A leucine on a helix near the C-terminus sits in the middle of the site on this target, a cyclic diguanosine monophosphate-binding protein from Cellvibrionaceae. All structures and binding outcomes here are model predictions, and none has been measured.

Target sequence: MSGHERRRFTRIPFDLDTQLSQGGNQWRAELRDISLNGALVAGLDAAQLDSASPIQLAVTLSDQAVITMQTTLAHHSDSELGLACQSMDLNSMQHLRRMLELNLGDPSAAERELRELLTAE

Starting binder: MSEREKIKKKIDELWIELAIEVQRFREENGGQQTFKEIMKSSKAPKIKKLIKQLVSLYEQLRKLQ

Folding the sequences together gives this model.
Amino acid sequence: MSGHERRRFTRIPFDLDTQLSQGGNQWRAELRDISLNGALVAGLDAAQLDSASPIQLAVTLSDQAVITMQTTLAHHSDSELGLACQSMDLNSMQHLRRMLELNLGDPSAAERELRELLTAE
Amino acid sequence: MSEREKIKKKIDELWIELAIEVQRFREENGGQQTFKEIMKSSKAPKIKKLIKQLVSLYEQLRKLQ
């Protein structure tokens, strides 16, 4: 079967409360995918953002666990925004790591992310 | 402690060390590098080593089931 039999675009197991902020403005968004390199979100039109300025992404996992990522808009379509990660603090990295491991109880997700960093590009 | 638990504990320790080293690297080099940019840098041998160690540990964990 080709790579189109079933589309699986998200690396997250749950609908997580997700906000973007920029310049004092805040928007809710739908998280579609997140990784060490960035995130894919929906439910927001790129025209609402200043594409030349940083965008803070906040993904709430629980009352005490929030992933905060500093991003820039890397690409967009009619319904989705691709955000490139420029930085993440220590706590956010630990939360992202835990989220990847909790995804289906599958350490393969975290292994795959790290292997991609080791490849010759 | 089981072999699985020992591997998971080591993974925990290395993730913390990785996050600290990445933060240090960013503080020393201007503060806004993606992981891909860090991996291409000649100034990040410890980060590269930590990532290789983590991959090896995750592989071991996967092979245990």
């Amino acid at each position: 079967m080709s790579g189109h039999e079933r589309r699986r675009f998200t690396r997250i197991p749950f609908d997580l409360d997700t906000q973007l902020s920029q310049g004092g403005n805040q928007w809710r968004a739908e998280l579609r995918d997140i990784s060490l390199n960035g995130a894919l979100v929906a439910g927001l039109d790129a025209a609402q953002l200043d594409s030349a300025s940083p965008i803070q992404l906040a993904v709430t996992l629980s009352d005490q666990a929030v992933i905060t990522m500093q991003t820039t808009l890397a690409h967009h379509s009619d319904s989705e925004l691709g955000l490139a990660c420029q930085s993440m603090d220590l706590n956010s990295m630990q939360h992202l790591r835990r989220m990847l491991e909790l995804n289906l109880g599958d350490p393969s997700a975290a292994e795959r992310e790290l292997r991609e960093l080791l490849t010759a590009e | 402690m089981s072999e699985r638990e020992k591997i998971k504990k080591k993974i925990d320790e290395l993730w913390i060390e990785l996050a600290i080293e990445v933060q240090r690297f960013r503080e020393e080099n201007g503060g806004q590098q993606t992981f891909k940019e860090i991996m291409k840098s000649s100034k990040a041998p410890k980060i590269k080593k930590l990532i290789k160690q983590l991959v090896s540990l995750y592989e071991q964990l996967r092979k245990l089931q």

That leucine, L114, shares a hydrophobic surface with target L36, M93, L117 and L118, bordered by charged residues. The binder is a three-helix miniprotein. Each design is compared with the template, meaning the best binder so far.

The first design is K52V, in the binder's third helix, where the lysine rests against target L118. The modelled interaction stays about the same, and the template is kept. Valine also reaches L118, so this contact apparently needs no charge.

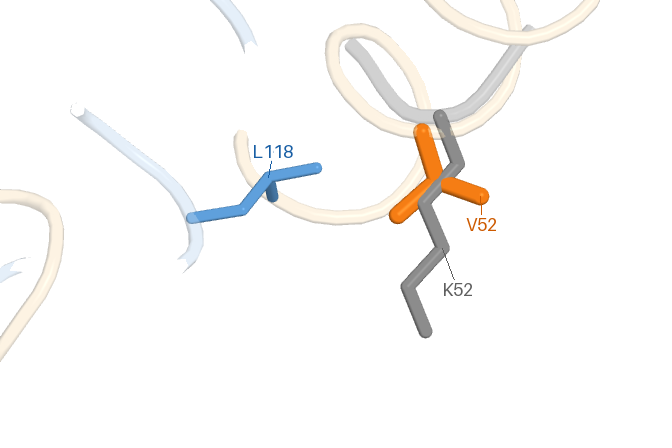
K52V beside target L118, with the old side chain gray, the new one orange and target residues blue. Each close-up shows one of several predicted models, with close polar atoms joined by dashes; some don't hold up in repeat predictions, and the text doesn't count them.

V55Q/Y58A changes two neighbors on that helix. V55 contacts target L114, R115 and L118, while Y58 hydrogen-bonds to target E101 and lies against A110, E111 and L114. The modelled interaction gets much weaker, and no reliable pose emerges. Losing the ring and putting an amide against leucines could each be costly.

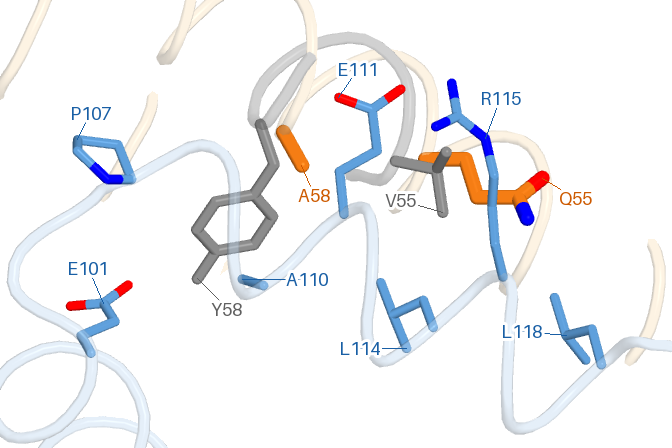
V55Q/Y58A with target E101, A110, E111, L114, R115 and L118.

V55T/R62S alters the same valine along with an arginine that pairs with target E111 but sits near the like-charged R115. This is expected to hurt, and the binder's placement becomes uncertain. Threonine keeps valine's shape while adding polarity, and serine cannot form the salt bridge. Either might be responsible.

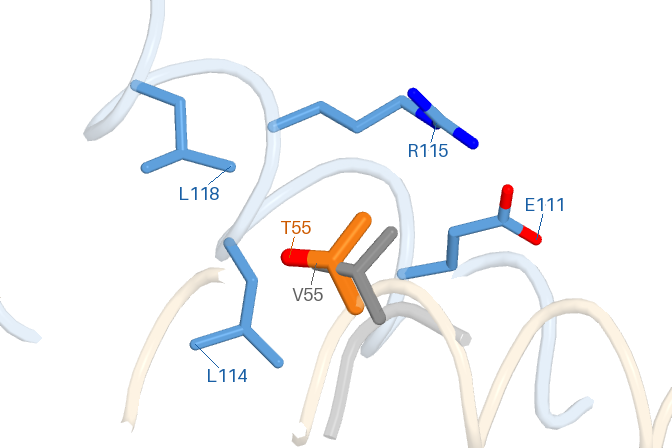
V55T among target E111, L114, R115 and L118.

In A19G/F35M, the first-helix alanine touches target L90 and M93, and the second-helix phenylalanine touches target L36, M93 and L117. The modelled interaction gets stronger, so this becomes the template. G19 only grazes its old partners, and M35 keeps L36 and L117. Fewer contacts don't explain a gain, though a flexible methionine may settle more easily here.

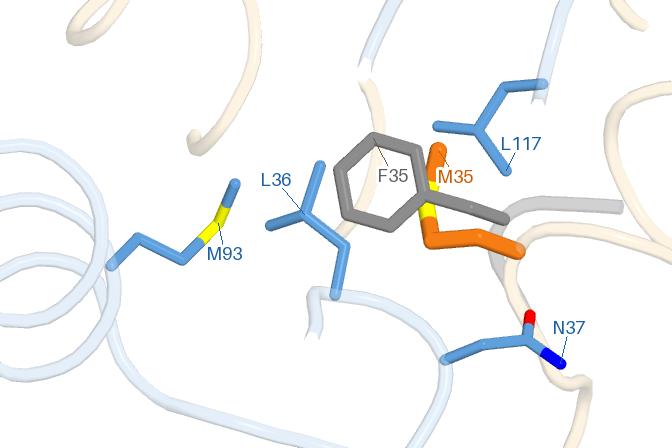
F35M with target L36, N37, M93 and L117.

I20V/V55F shortens an isoleucine lying on target L90 and enlarges the valine facing target L114, R115 and L118. Predicted binding is weaker, with no dependable pose. A phenyl ring may be too bulky for the valine's space, although this pair cannot separate the two changes.

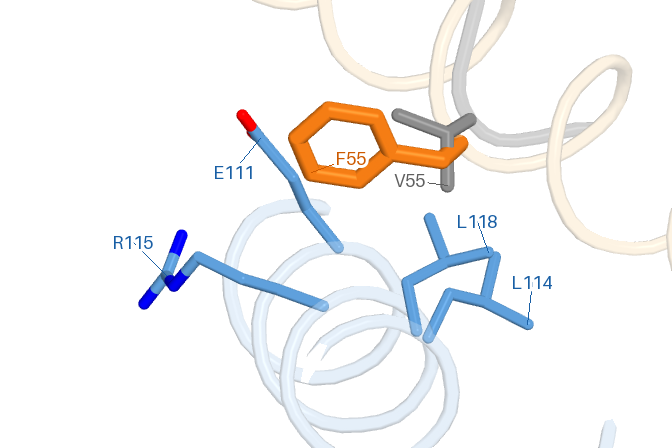
V55F with target E111, L114, R115 and L118.

K36Y/V55D combines another change at that valine with one at binder K36, which touches target N37 and A120 and has a backbone hydrogen bond with N37. The pair is expected to hurt badly. The model cannot place the binder with confidence. Burying a carboxylate against leucines is a plausible cause, but the tyrosine may contribute.

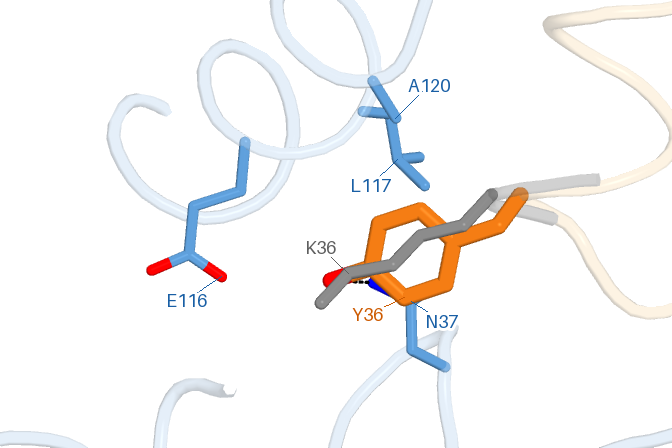
K36Y near target N37, E116, L117 and A120.

I51A trims a third-helix residue that covers target L114 and L118. The modelled interaction weakens. Alanine retains only L118, and the gap probably costs more than is recovered by two new contacts, a backbone hydrogen bond between binder W15 and target Q94 and packing of binder K40 on target E121.

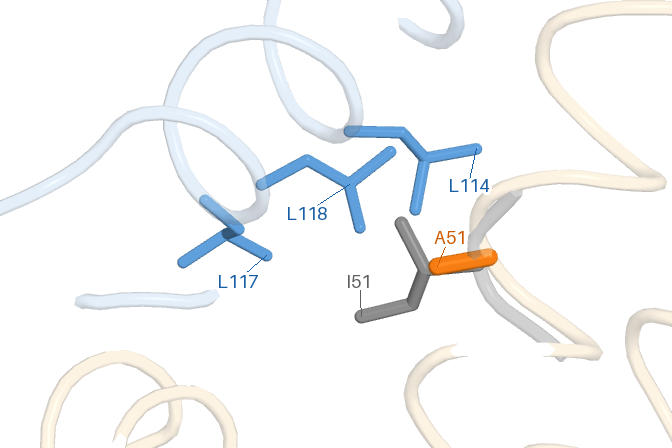
I51A facing target L114, L117 and L118.

E59F replaces the glutamate that forms a salt bridge with target R115. The change is expected to hurt. Phenylalanine merely brushes target E111, so a charge pair seems to have been traded for a ring with little to lie against.

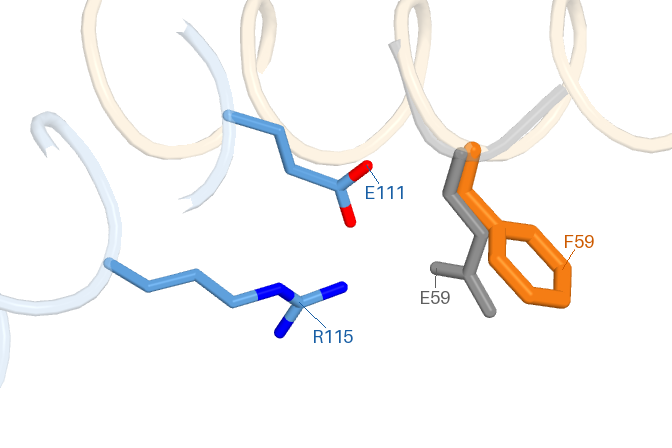
E59F beside target E111 and R115.

K52R returns to the lysine on target L118. Here the modelled interaction gets much stronger, and the change joins A19G/F35M in the template. Arginine keeps L118 and adds a salt bridge to target E121. Its longer reach and broad charged tip probably supply what neither lysine nor valine does.

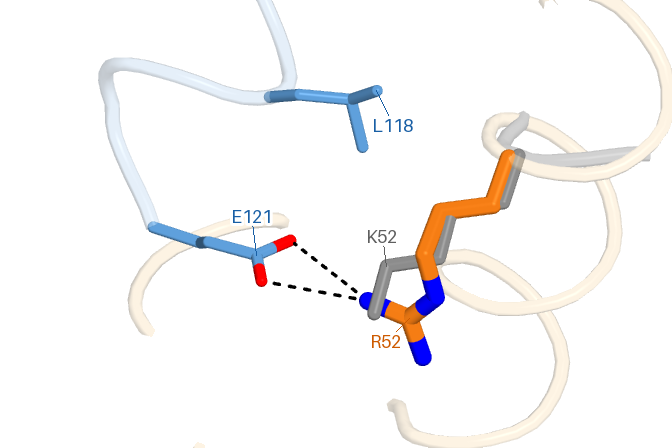
K52R with target L118 and E121.

I11M/T34A changes two lightly engaged residues: I11 grazes target R97 and E101, and the loop residue T34 skims target N37, A84, C85 and Q86. Much weaker binding is predicted. M11 makes the same faint contacts, A34 just reaches C85, and binder W15 loses target M93. Threonine may help cap the start of the second helix, but the contacts alone hardly explain so large a drop.

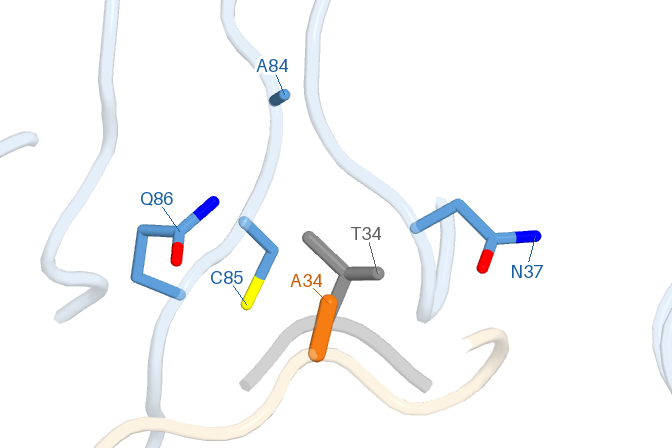
T34A near target N37, A84, C85 and Q86.

P45T replaces a proline at the start of the third helix that has no consistent contact with the target. The modelled interaction gets weaker. Threonine makes none either, yet binder I51 loses target L117 and V55 loses target L118, while binder K48 gains target E121. The proline may help position the helix.

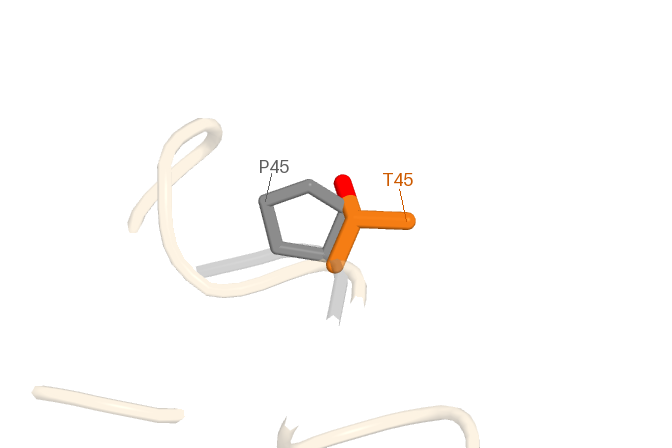
P45T, with no target residue close enough to draw.

In K48H/E59K, the lysine lightly touches target L118 and E121, and the glutamate pairs with target R115 while sitting near the like-charged E111. This is expected to hurt a great deal. H48 only grazes L118, and K59 only grazes E111. The salt bridge is gone, and binder K36, M39 and I51 lose target A120, E121 and L117, respectively. Reversing the charge beside R115 is a likely contributor.

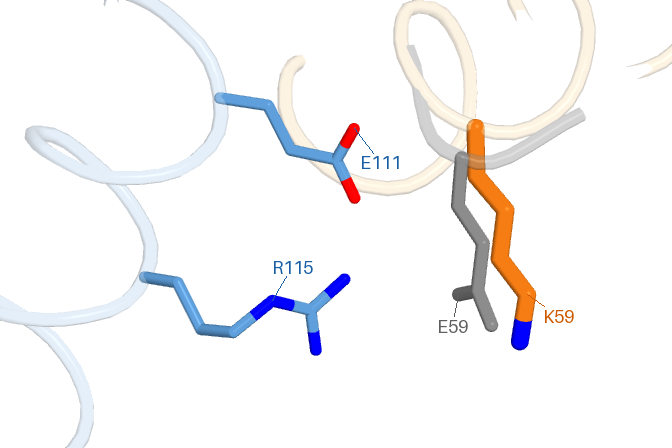
E59K with target E111 and R115.

I51V removes one carbon from a side chain that now touches target L114, L117 and L118. Predicted binding is essentially unchanged, and the template keeps isoleucine. Valine gives up L117, and binder Q32 loses target Q86. Unlike alanine, however, valine still reaches L114, which may be enough.

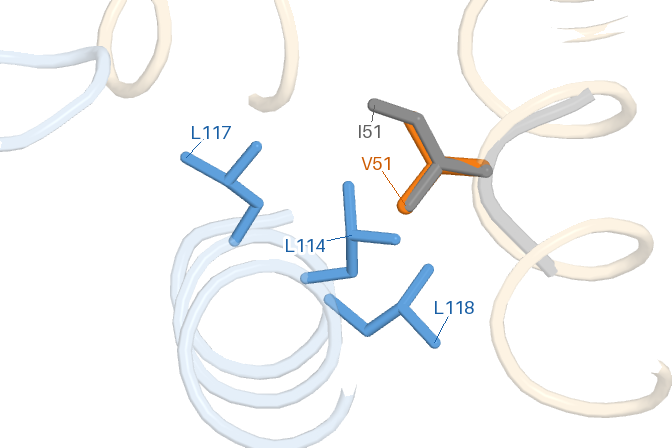
I51V against target L114, L117 and L118.

L54Q/E59I changes a leucine resting on target L114 and the glutamate paired with target R115. The modelled interaction becomes far weaker. Q54 still touches L114, but I59 barely reaches target E111 and R115, and binder Y58 loses its packing on target E101, A110 and L114. A polar group in the hydrophobic patch probably compounds the loss of the salt bridge.

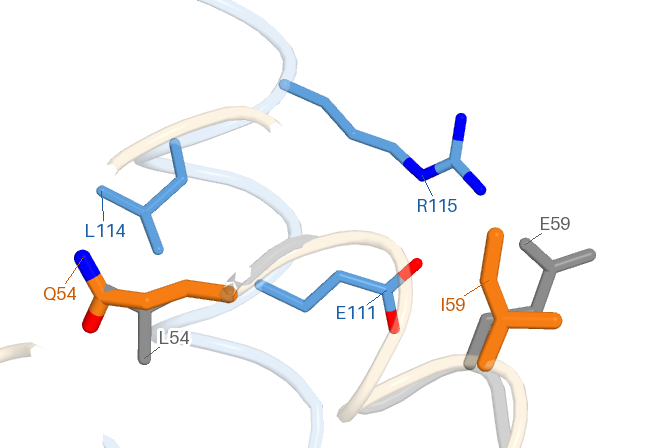
L54Q/E59I with target E111, L114 and R115.

I51M puts an unbranched side chain where isoleucine meets target L114, L117 and L118. The result is a much weaker modelled interaction. Methionine touches all three leucines and binder K40 gains target E121, but R52 loses its salt bridge to that glutamate. The longer chain may disturb the local fit, which suggests that shape matters here as well as hydrophobicity.

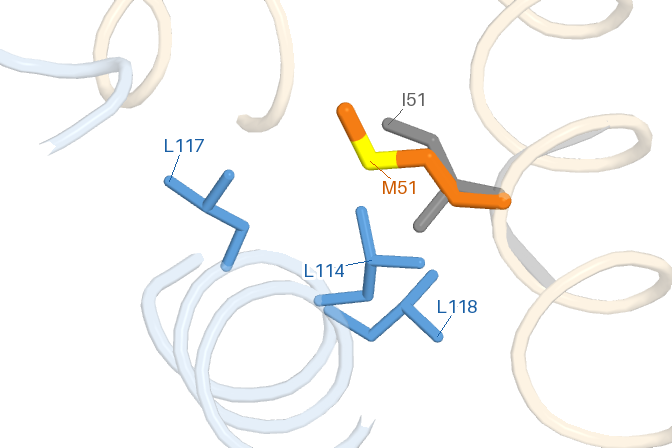
I51M among target L114, L117 and L118.

W15Q replaces the first-helix tryptophan that spans target L36, M93, R97 and L114. It is expected to hurt severely. The binder shifts, leaving Q15 in faint contact with target R11 and L102. Binder D12 loses its salt bridge to target R97, L18 leaves target M93, and R26 loses its hydrogen bond to the backbone of target Q86. New contacts from binder K48 to target E121 and Y58 to target P107 don't compensate. The large indole appears to anchor the whole pose.

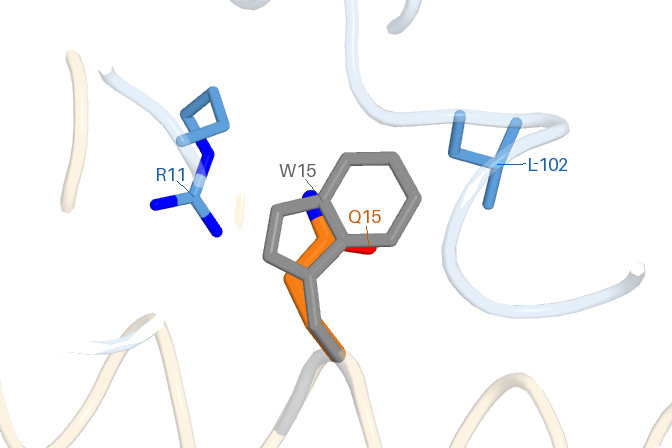
W15Q with target R11 and L102, showing the old binder laid onto the new pose.

I20V/Q33N shortens two side chains. I20 now barely meets target L90, and the loop residue Q33 forms a backbone-to-backbone hydrogen bond with target Q86. The modelled interaction strengthens, and both changes are carried forward. Both contacts persist and binder K48 now packs on target E121, which leaves the gain largely unexplained. Seeing I20V tolerated here does cast more suspicion on V55F in the earlier pairing.

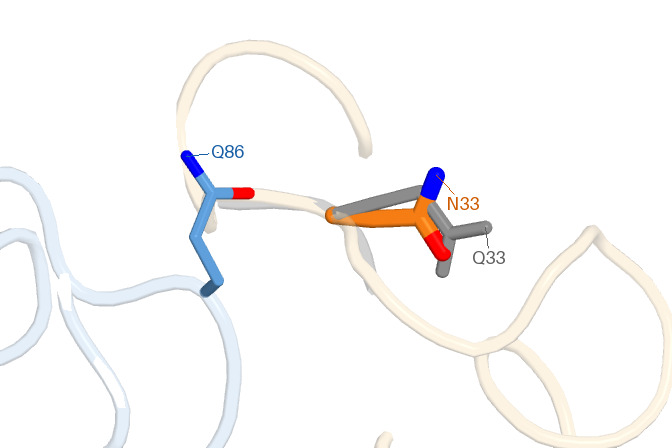
Q33N beside target Q86.

The best design overall is therefore A19G/I20V/Q33N/F35M/K52R. Its interface is confidently modelled, and its predicted binding is much stronger than that of the starting binder.

Final binder: MSEREKIKKKIDELWIELGVEVQRFREENGGQNTMKEIMKSSKAPKIKKLIRQLVSLYEQLRKLQ

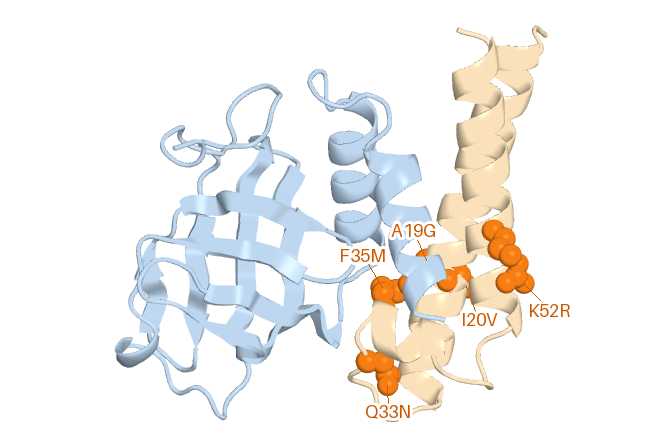
The final complex, with the target pale blue, the binder pale orange and side chains that differ from the start as orange spheres.

For this target, the predictions favor a closely fitted hydrophobic center. That means a large aromatic at binder position 15 over target L36, M93 and L114, and a compact branched residue, isoleucine or valine, at 51. They also favor keeping binder L54, V55 and Y58 around target L114, although these were only changed in pairs. Methionine at 35 suits target L36 and L117, at least alongside glycine at 19.

Around the edge, the predictions favor complementary charges: arginine at binder 52 for target E121 and glutamate at 59 for target R115. The final model also pairs binder D12 with target R97 and R62 with target E111, and holds the loop by backbone hydrogen bonding to target Q86. They argue against polar or bulky replacements at 55, alanine or methionine at 51, giving up the acid at 59, and casually changing P45 or the I11 and T34 pair just because they make little contact.